# Tuning a nanobody against a VbhA antitoxin domain

The target is an antitoxin VbhA domain-containing protein from Actinomycetes: MTDPMTTRFDIEQRWPELFDGLTETQRWSVAQSLAAAWHEGWEPNRADVANLTEYAGGRIDHAEYIRRSDASSKGTRGSAR

The starting nanobody, numbered sequentially rather than by an antibody scheme: QVQLVETGGGLVQPGGSLRLSCTASGFTFMVYDMNWVRQAPGKGLEWLSGIDFVQDEWVYADSVKGRFTISRDNAKNTLYLQMNSLQPDDTAVYFCAKARAFLFGSYNVDGLDIWGQGTQVTVSS

Computed backbone of the complex, before any changes:
């Protein structure tokens, strides 16, 4: 909106190592979910992206994902606590 | 325009089955947790079931566990609820609802931001 040439959402390029080991479908799902969150006011950060990629890749379950999300930021999670 | 439309409700006899469908448009269906909620006559909202955006987890309220099955078909932008062994107490308007983005994921009504208009299910002799 304010600067389309320098503020585009490019999450896979910011922390590409966090997406290692995900299938193409998993990468797409994570990236699109993060883009949706960004449109809802989420401020991109490494901890949140790592948490979601670990969940999507099966390294943590849903309860652990919610628990870690609460620990990193409460301003972006309505029902997590 | 974001929209959820439920279909498949109707009148069934006790012990019967129904399959509800919820077709989504105007948003990227596959990246959101999806939920079913019902409202019986004169009652509040009751969360029934949720399925996460990676289709990795299915969760059910105790009142429907073993009888209802949630599923989704991302290619058709459609959420399903298979309801078996229906009883009169299952009479309600059934809604599908989209969770907010993944950071707001929820298996209760508090995290749901877009709702369909609902479909009536009536279980009666």
């Amino acid at each position: 909106m304010t600067d389309p040439m320098t503020t585009r959402f490019d999450i896979e390029q910011r922390w590409p190592e966090l997406f290692d080991g995900l299938t193409e479908t998993q990468r797409w799902s994570v990236a699109q979910s993060l883009a949706a969150a960004w449109h809802e006011g989420w401020e991109p950060n490494r901890a949140d992206v790592a948490n979601l990629t670990e969940y999507a890749g099966g390294r943590i379950d849903h309860a652990e994902y919610i628990r870690r999300s609460d620990a990193s930021s409460k301003g972006t999670r309505g029902s997590a606590r | 325009q974001v929209q959820l439309v439920e279909t498949g409700g109707g009148l069934v006899q006790p012990g019967g089955s129904l399959r509800l469908s919820c077709t989504a448009s105007g948003f990227t269906f596959m990246v959101y947790d999806m939920n079913w909620v019902r409202q019986a006559p004169g009652k509040g909202l009751e969360w029934l079931s949720g399925i996460d955006f990676v289709q990795d987890e299915w969760v059910y309220a105790d009142s429907v566990k073993g009888r209802f099955t949630i599923s989704r078909d991302n290619a058709k932008n459609t959420l399903y609820l298979q309801m078996n062994s229906l009883q009169p107490d299952d009479t309600a308007v059934y809604f599908c609802a989209k969770a907010r983005a993944f950071l707001f994921g929820s298996y209760n009504v508090d995290g749901l931001d877009i709702w369909g208009q609902g479909t009536q299910v009536t279980v009666s002799s």

All structures and binding verdicts here are predictions from a modeled interface, not measurements.

## Variant 1

V31H + F102Y is expected to reduce affinity. In the starting binder, V31 rests against target W28 and S29, while F102 nestles among target L34, A37, L52 and Y65. Larger, more polar side chains may fit these surfaces poorly, but the variant cannot be placed reliably. The starting design remains the incumbent.

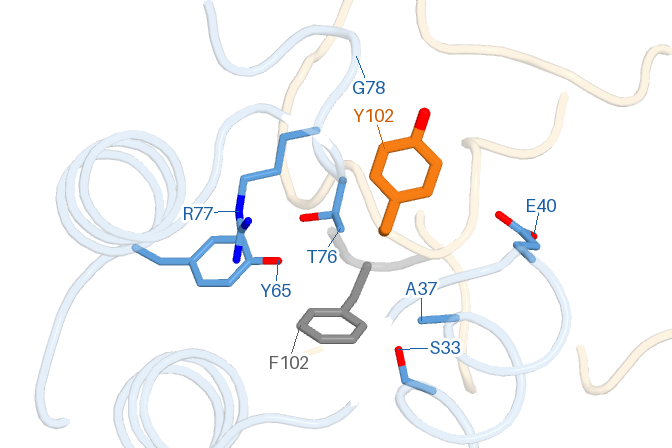
F102Y laid onto the earlier pose near target A37, E40 and Y65, with the old side chain gray, the new one orange and target residues blue. Each close-up shows one of several predicted models, with close polar atoms joined by dashes; a bond that most other predictions lack is treated as absent in the text.

## Variant 2

M30Y + S106H is predicted to be neutral. The binder's new H106 reaches target I66, where serine has no lasting contact, but Y30 only grazes target W28 and Q32, loosening methionine's hold on W28. These changes may offset each other, and neither swap is kept.

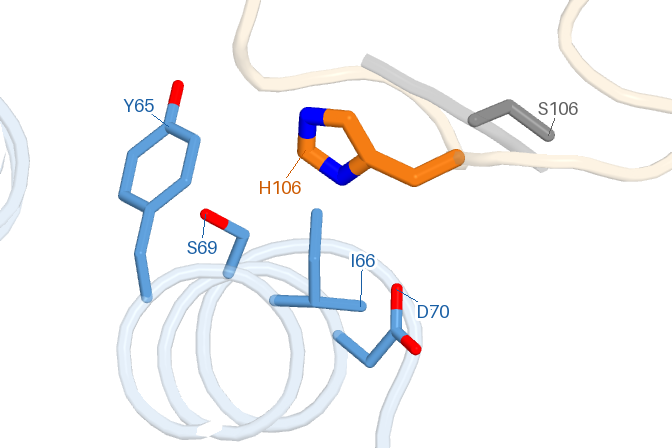
S106H near target Y65 and I66, with the old binder laid onto the new pose.

## Variant 3

M30N + E57Q leaves predicted affinity about level, so the incumbent stays. The shorter N30 makes only faint contact with target W28. Binder Q57 lies against target H62 just as glutamate does, suggesting that this contact does not need a negative charge.

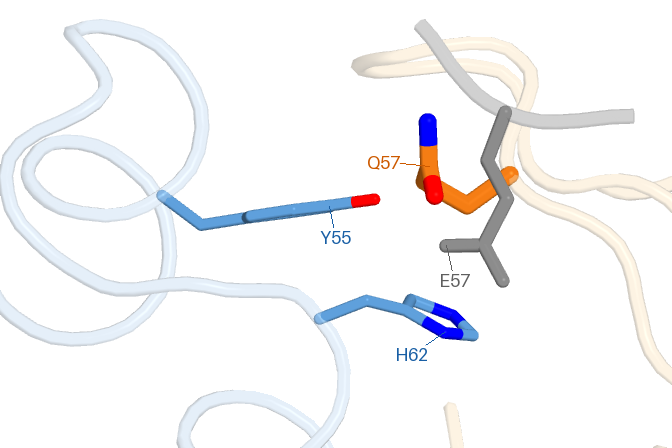
E57Q beside target Y55 and H62.

## Variant 4

For K98N + S106K, the predicted effect is negative. One swap removes a positive charge near target E40, and the other adds one where the binder has no steady partner. Charge placement could matter, but no dependable pose is available to check this. Both swaps are dropped.

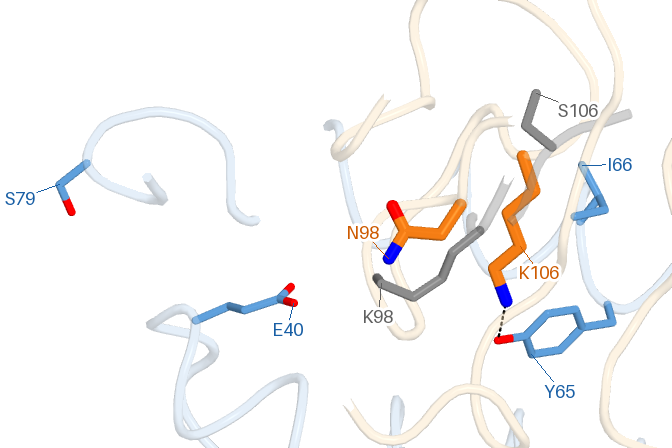
K98N and S106K with target E40, Y65 and I66.

## Variant 5

Y32H + F53I + S106L brings no clear predicted change and is set aside. In a shifted pose, binder position 32 trades packing against target A36 for a hydrogen bond to target E40, and L106 meets target H62. Meanwhile, I53 loses most of phenylalanine's contact with target S29, S33 and L52, possibly canceling those additions.

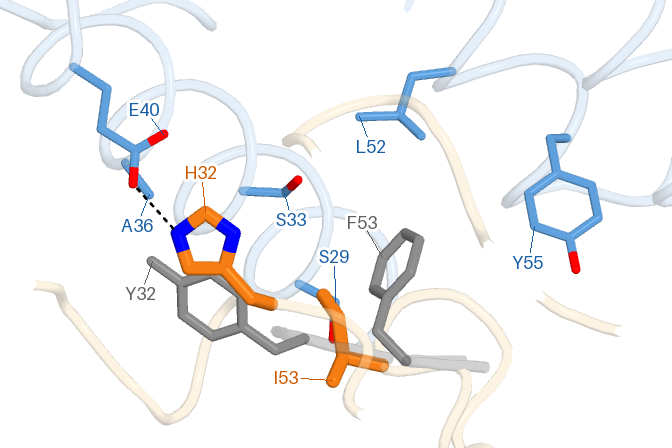
F53I and Y32H with target S29, S33, A36, E40 and L52.

## Variant 6

Q55N + W58S gives a large predicted gain and becomes the incumbent. Binder Q55 has no steady partner, whereas N55, shorter by one methylene, lies against target Y55 and hydrogen-bonds to its backbone. Binder D52 also gains a hydrogen bond to target H62.

Neither tryptophan nor serine at binder position 58 engages the target steadily. A better-placed amide is therefore a plausible explanation, although the two swaps are not tested separately.

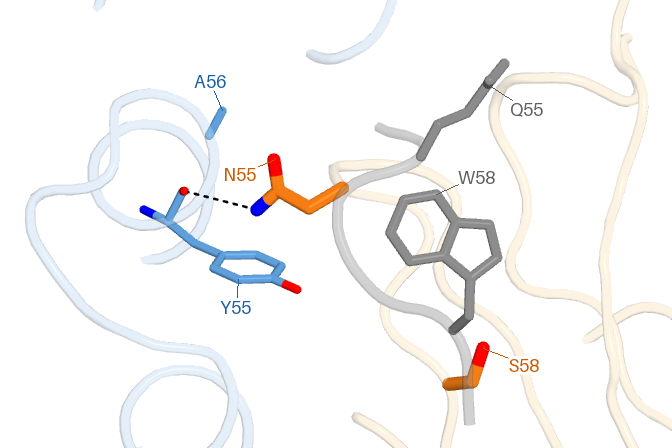
Q55N and W58S with target Y55 and A56.

## Variant 7

V31L + Y32S + N108D is a far poorer predicted binder and is not kept. The incumbent's V31 fits against target W28, S29, Q32 and S33. Its Y32 brushes target A36 and E40, and its N108 brushes target R77. The variant's placement is too uncertain to show which change is costly.

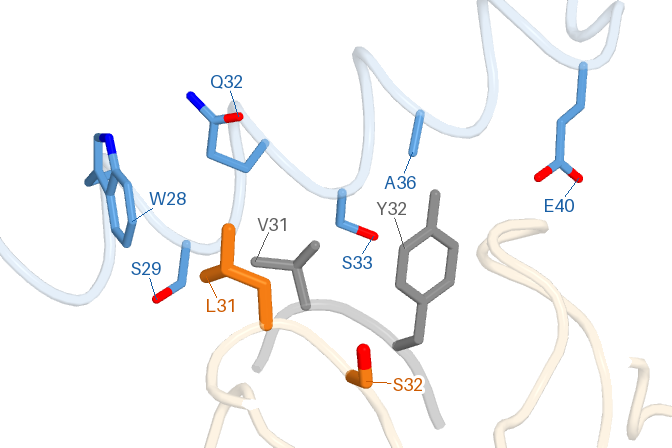
V31L and Y32S along target W28, S29, Q32, S33 and A36.

## Variant 8

The predicted effect of F102L + F104G is neutral, and the incumbent stands. The pose shifts, with binder position 102 moving from the fringe of target D48 onto A37, E40 and W42. Glycine gives up F104's contact with target S73. Binder T28 and Y32 gain hydrogen bonds to target E40, perhaps compensating for lost packing at target W28 and S29.

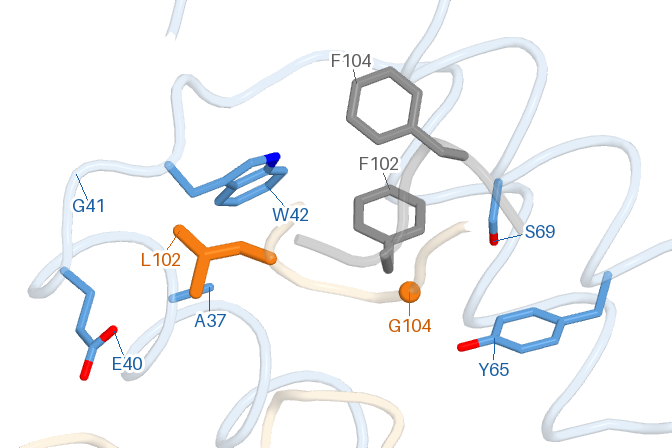
F102L and F104G near target A37, E40, W42 and Y65, with the old binder laid onto the new pose.

## Variant 9

V31H + V54M + F102H is predicted to be strongly deleterious and is discarded. Binder M54 extends its reach to target S29 and V30, and H102 meets target Y65, but H31 loses valine's contacts with target S29 and S33. The hydrogen bonds from binder D52 to target H62 and from binder N55 to the target Y55 backbone also vanish. Extra packing apparently cannot make up for these disruptions.

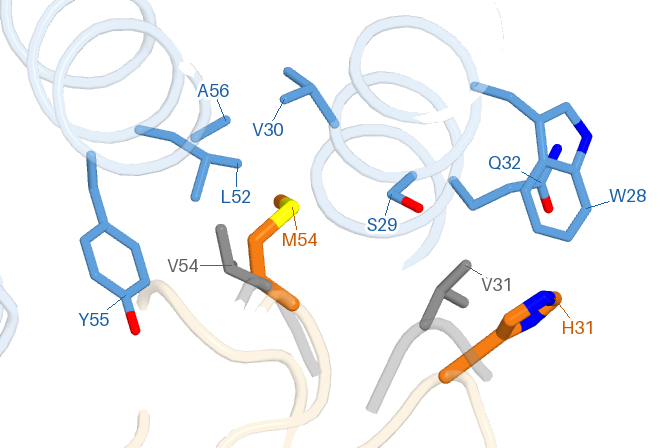
V54M and V31H among target W28, S29, V30, Q32 and Y55.

## Variant 10

V31L + N108D is expected to enhance affinity, making it the new incumbent. Binder L31 retains packing with target W28, S29 and Q32, and its backbone hydrogen-bonds to target S33. D108 has no steady partner, while binder S106 gains a hydrogen bond to target S73.

Variant 7 differs only by also carrying Y32S, which ties its large predicted loss to that swap. Despite its light contacts, the tyrosine may help support the binder's loops.

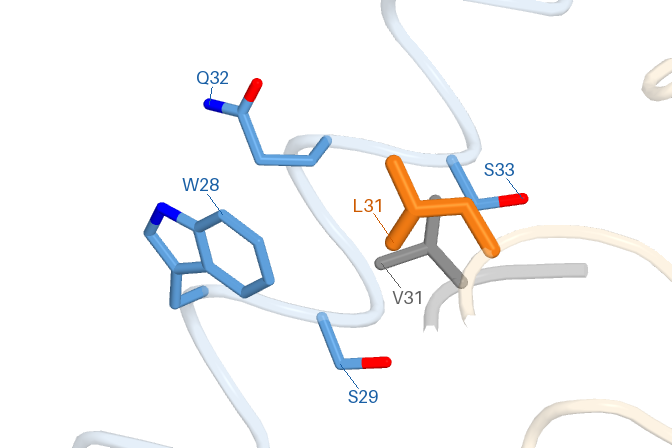
V31L against target W28, S29, Q32 and S33.

## Variant 11

A large predicted loss follows L31F + K98T + F102N, so the incumbent holds. The swaps put a bulky ring where leucine meets the target helix, remove K98's salt bridge to target E40, and replace the ring lying against target A37, E40 and W42 with a small amide. Any of these could hurt, and the variant yields no trustworthy pose to distinguish them.

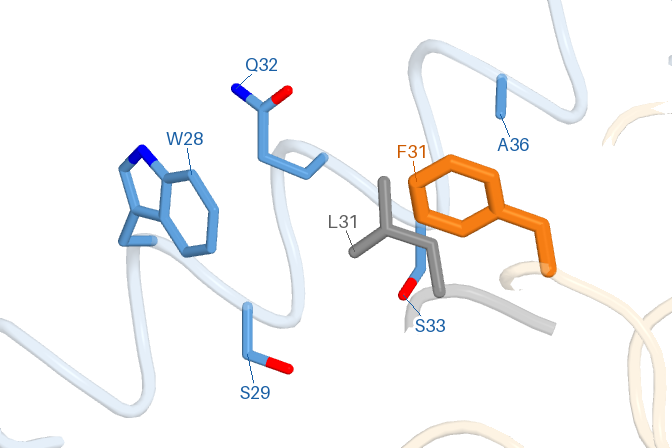
L31F beside target W28, S29, Q32 and S33.

## Variant 12

L31T + Y32V + S58Q is a poorer predicted binder and goes no further. Binder T31 preserves the backbone hydrogen bond to target S33 but loses packing with target S29 and Q32. Neither V32 nor Q58 finds a steady partner, and binder V59 and S106 lose their contacts with target I66 and S73. This thinner interface may explain the decline.

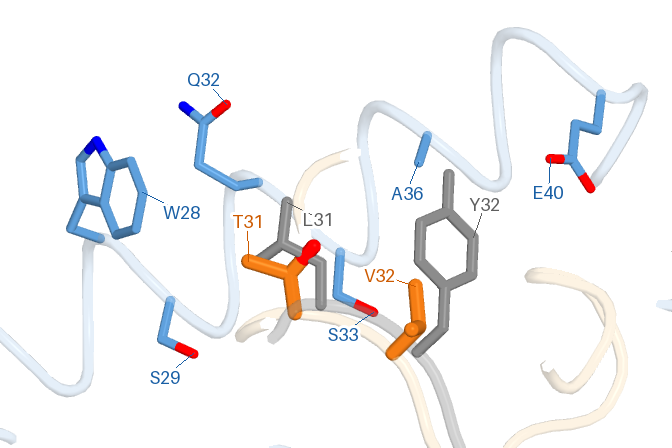
L31T and Y32V with target W28, S33, A36 and E40.

## Variant 13

M30S + L31V + F102R is predicted to be beneficial and takes over as incumbent. Binder R102 preserves phenylalanine's packing with target A37, E40 and W42. It also hydrogen-bonds through its own backbone to E40, and through its side chain to the E40 backbone. Arginine's long stem and polar tip plausibly suit this mixed surface at the end of a helix.

Binder S30 only skims target W28, and the restored V31 covers target W28, S29, Q32 and S33. With three simultaneous swaps, arginine cannot take sole credit.

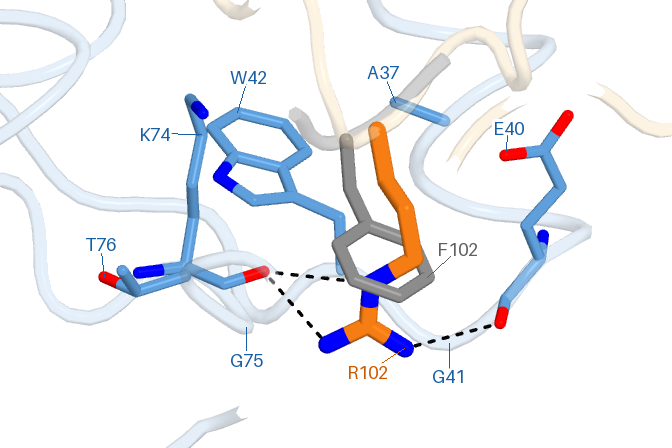
F102R beside target A37, E40, G41 and W42.

## Variant 14

F53Y + A101V + R102Y is expected to reduce affinity sharply and is rejected. Binder Y53 gains a hydrogen bond to target S33 but leaves target L52. The bulkier V101 touches more of the target helix, yet both it and Y102 lack their predecessors' hydrogen bonds with target E40. Losing that network is a likely cost, though no swap is isolated.

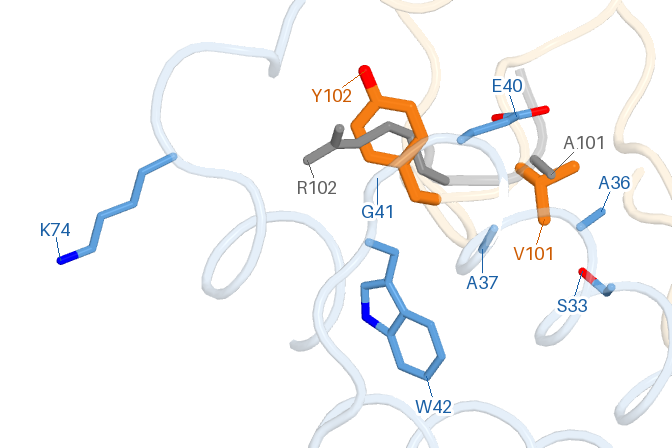
R102Y and A101V near target A36, A37, E40 and W42.

## Variant 15

With D52E + S58A, the predicted effect is strongly negative, and the incumbent stays. Binder E52 still hydrogen-bonds to target Y55, and A58 loses only a glancing contact with target H62. However, binder N55 now bonds to target Y55's side chain instead of its backbone, F53 leaves target S29, and R102's backbone loses its bond to target E40. The longer acid may nudge its neighbors out of register.

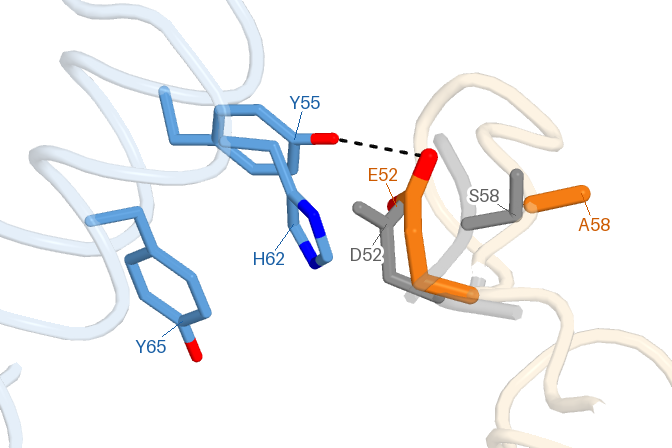
D52E and S58A with target Y55, H62 and Y65.

## Variant 16

S30N + Y107Q produces a large predicted loss and is not adopted. Binder position 30 remains marginal to target W28. Q107 loses most of tyrosine's contact with target I66, and the incumbent's salt bridge from D108 to target R77 disappears. The aromatic ring probably covers nonpolar I66 better than a flexible amide does.

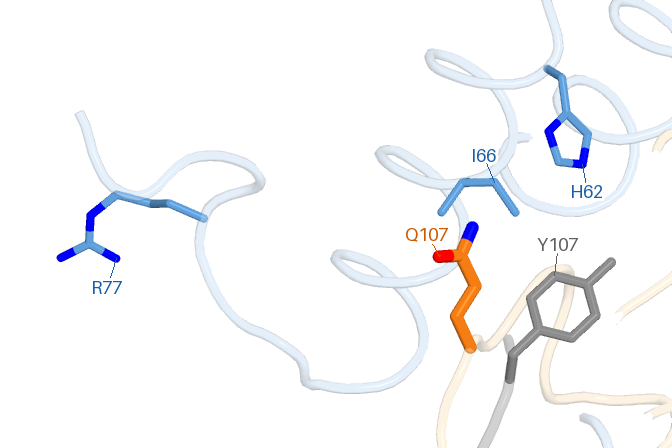
Y107Q near target H62, I66 and R77.

## The resulting design and what the predictions favor

Variant 13 is the best overall, a far better predicted binder than the start, with a confidently modeled interface. It carries M30S + Q55N + W58S + F102R + N108D: QVQLVETGGGLVQPGGSLRLSCTASGFTFSVYDMNWVRQAPGKGLEWLSGIDFVNDESVYADSVKGRFTISRDNAKNTLYLQMNSLQPDDTAVYFCAKARARLFGSYDVDGLDIWGQGTQVTVSS

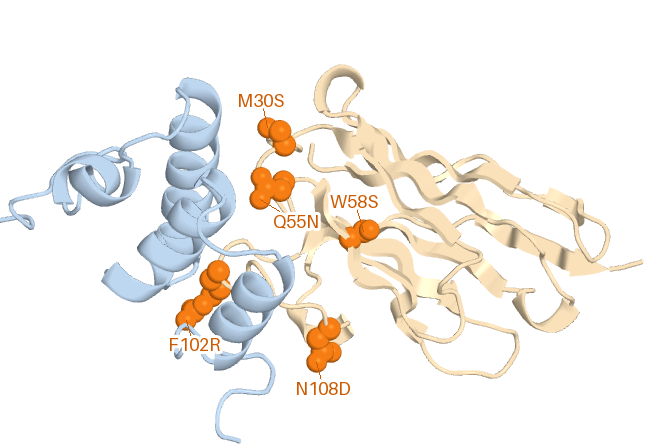
The whole final complex, with the target pale blue, the binder pale orange and side chains that differ from the start as orange spheres.

In the binder's CDR1, the predictions favor valine or leucine at 31 against the target helix around W28 to S33, and tyrosine at 32 beside target A36. Position 30 appears tolerant.

In CDR2, they favor short polar side chains, D52 and N55, hydrogen-bonding to target Y55. Nonpolar F53 and V54 cover target L52 and A56 alongside them.

In CDR3, they favor small A101 and long R102, both hydrogen-bonded to target E40. Aromatic F104 fills the patch formed by target L34, L52 and Y65, Y107 covers target I66, and acidic D108 pairs with target R77.

The clearest swap to avoid is Y32S. Rings at binder position 31, a longer acid at 52, removal of K98, tyrosine, histidine or asparagine at 102, and glutamine at 107 also accompany predicted losses, though always alongside other swaps. Overall, the predictions favor preserving the backbone hydrogen bonds around target E40 and Y55 over adding bulk.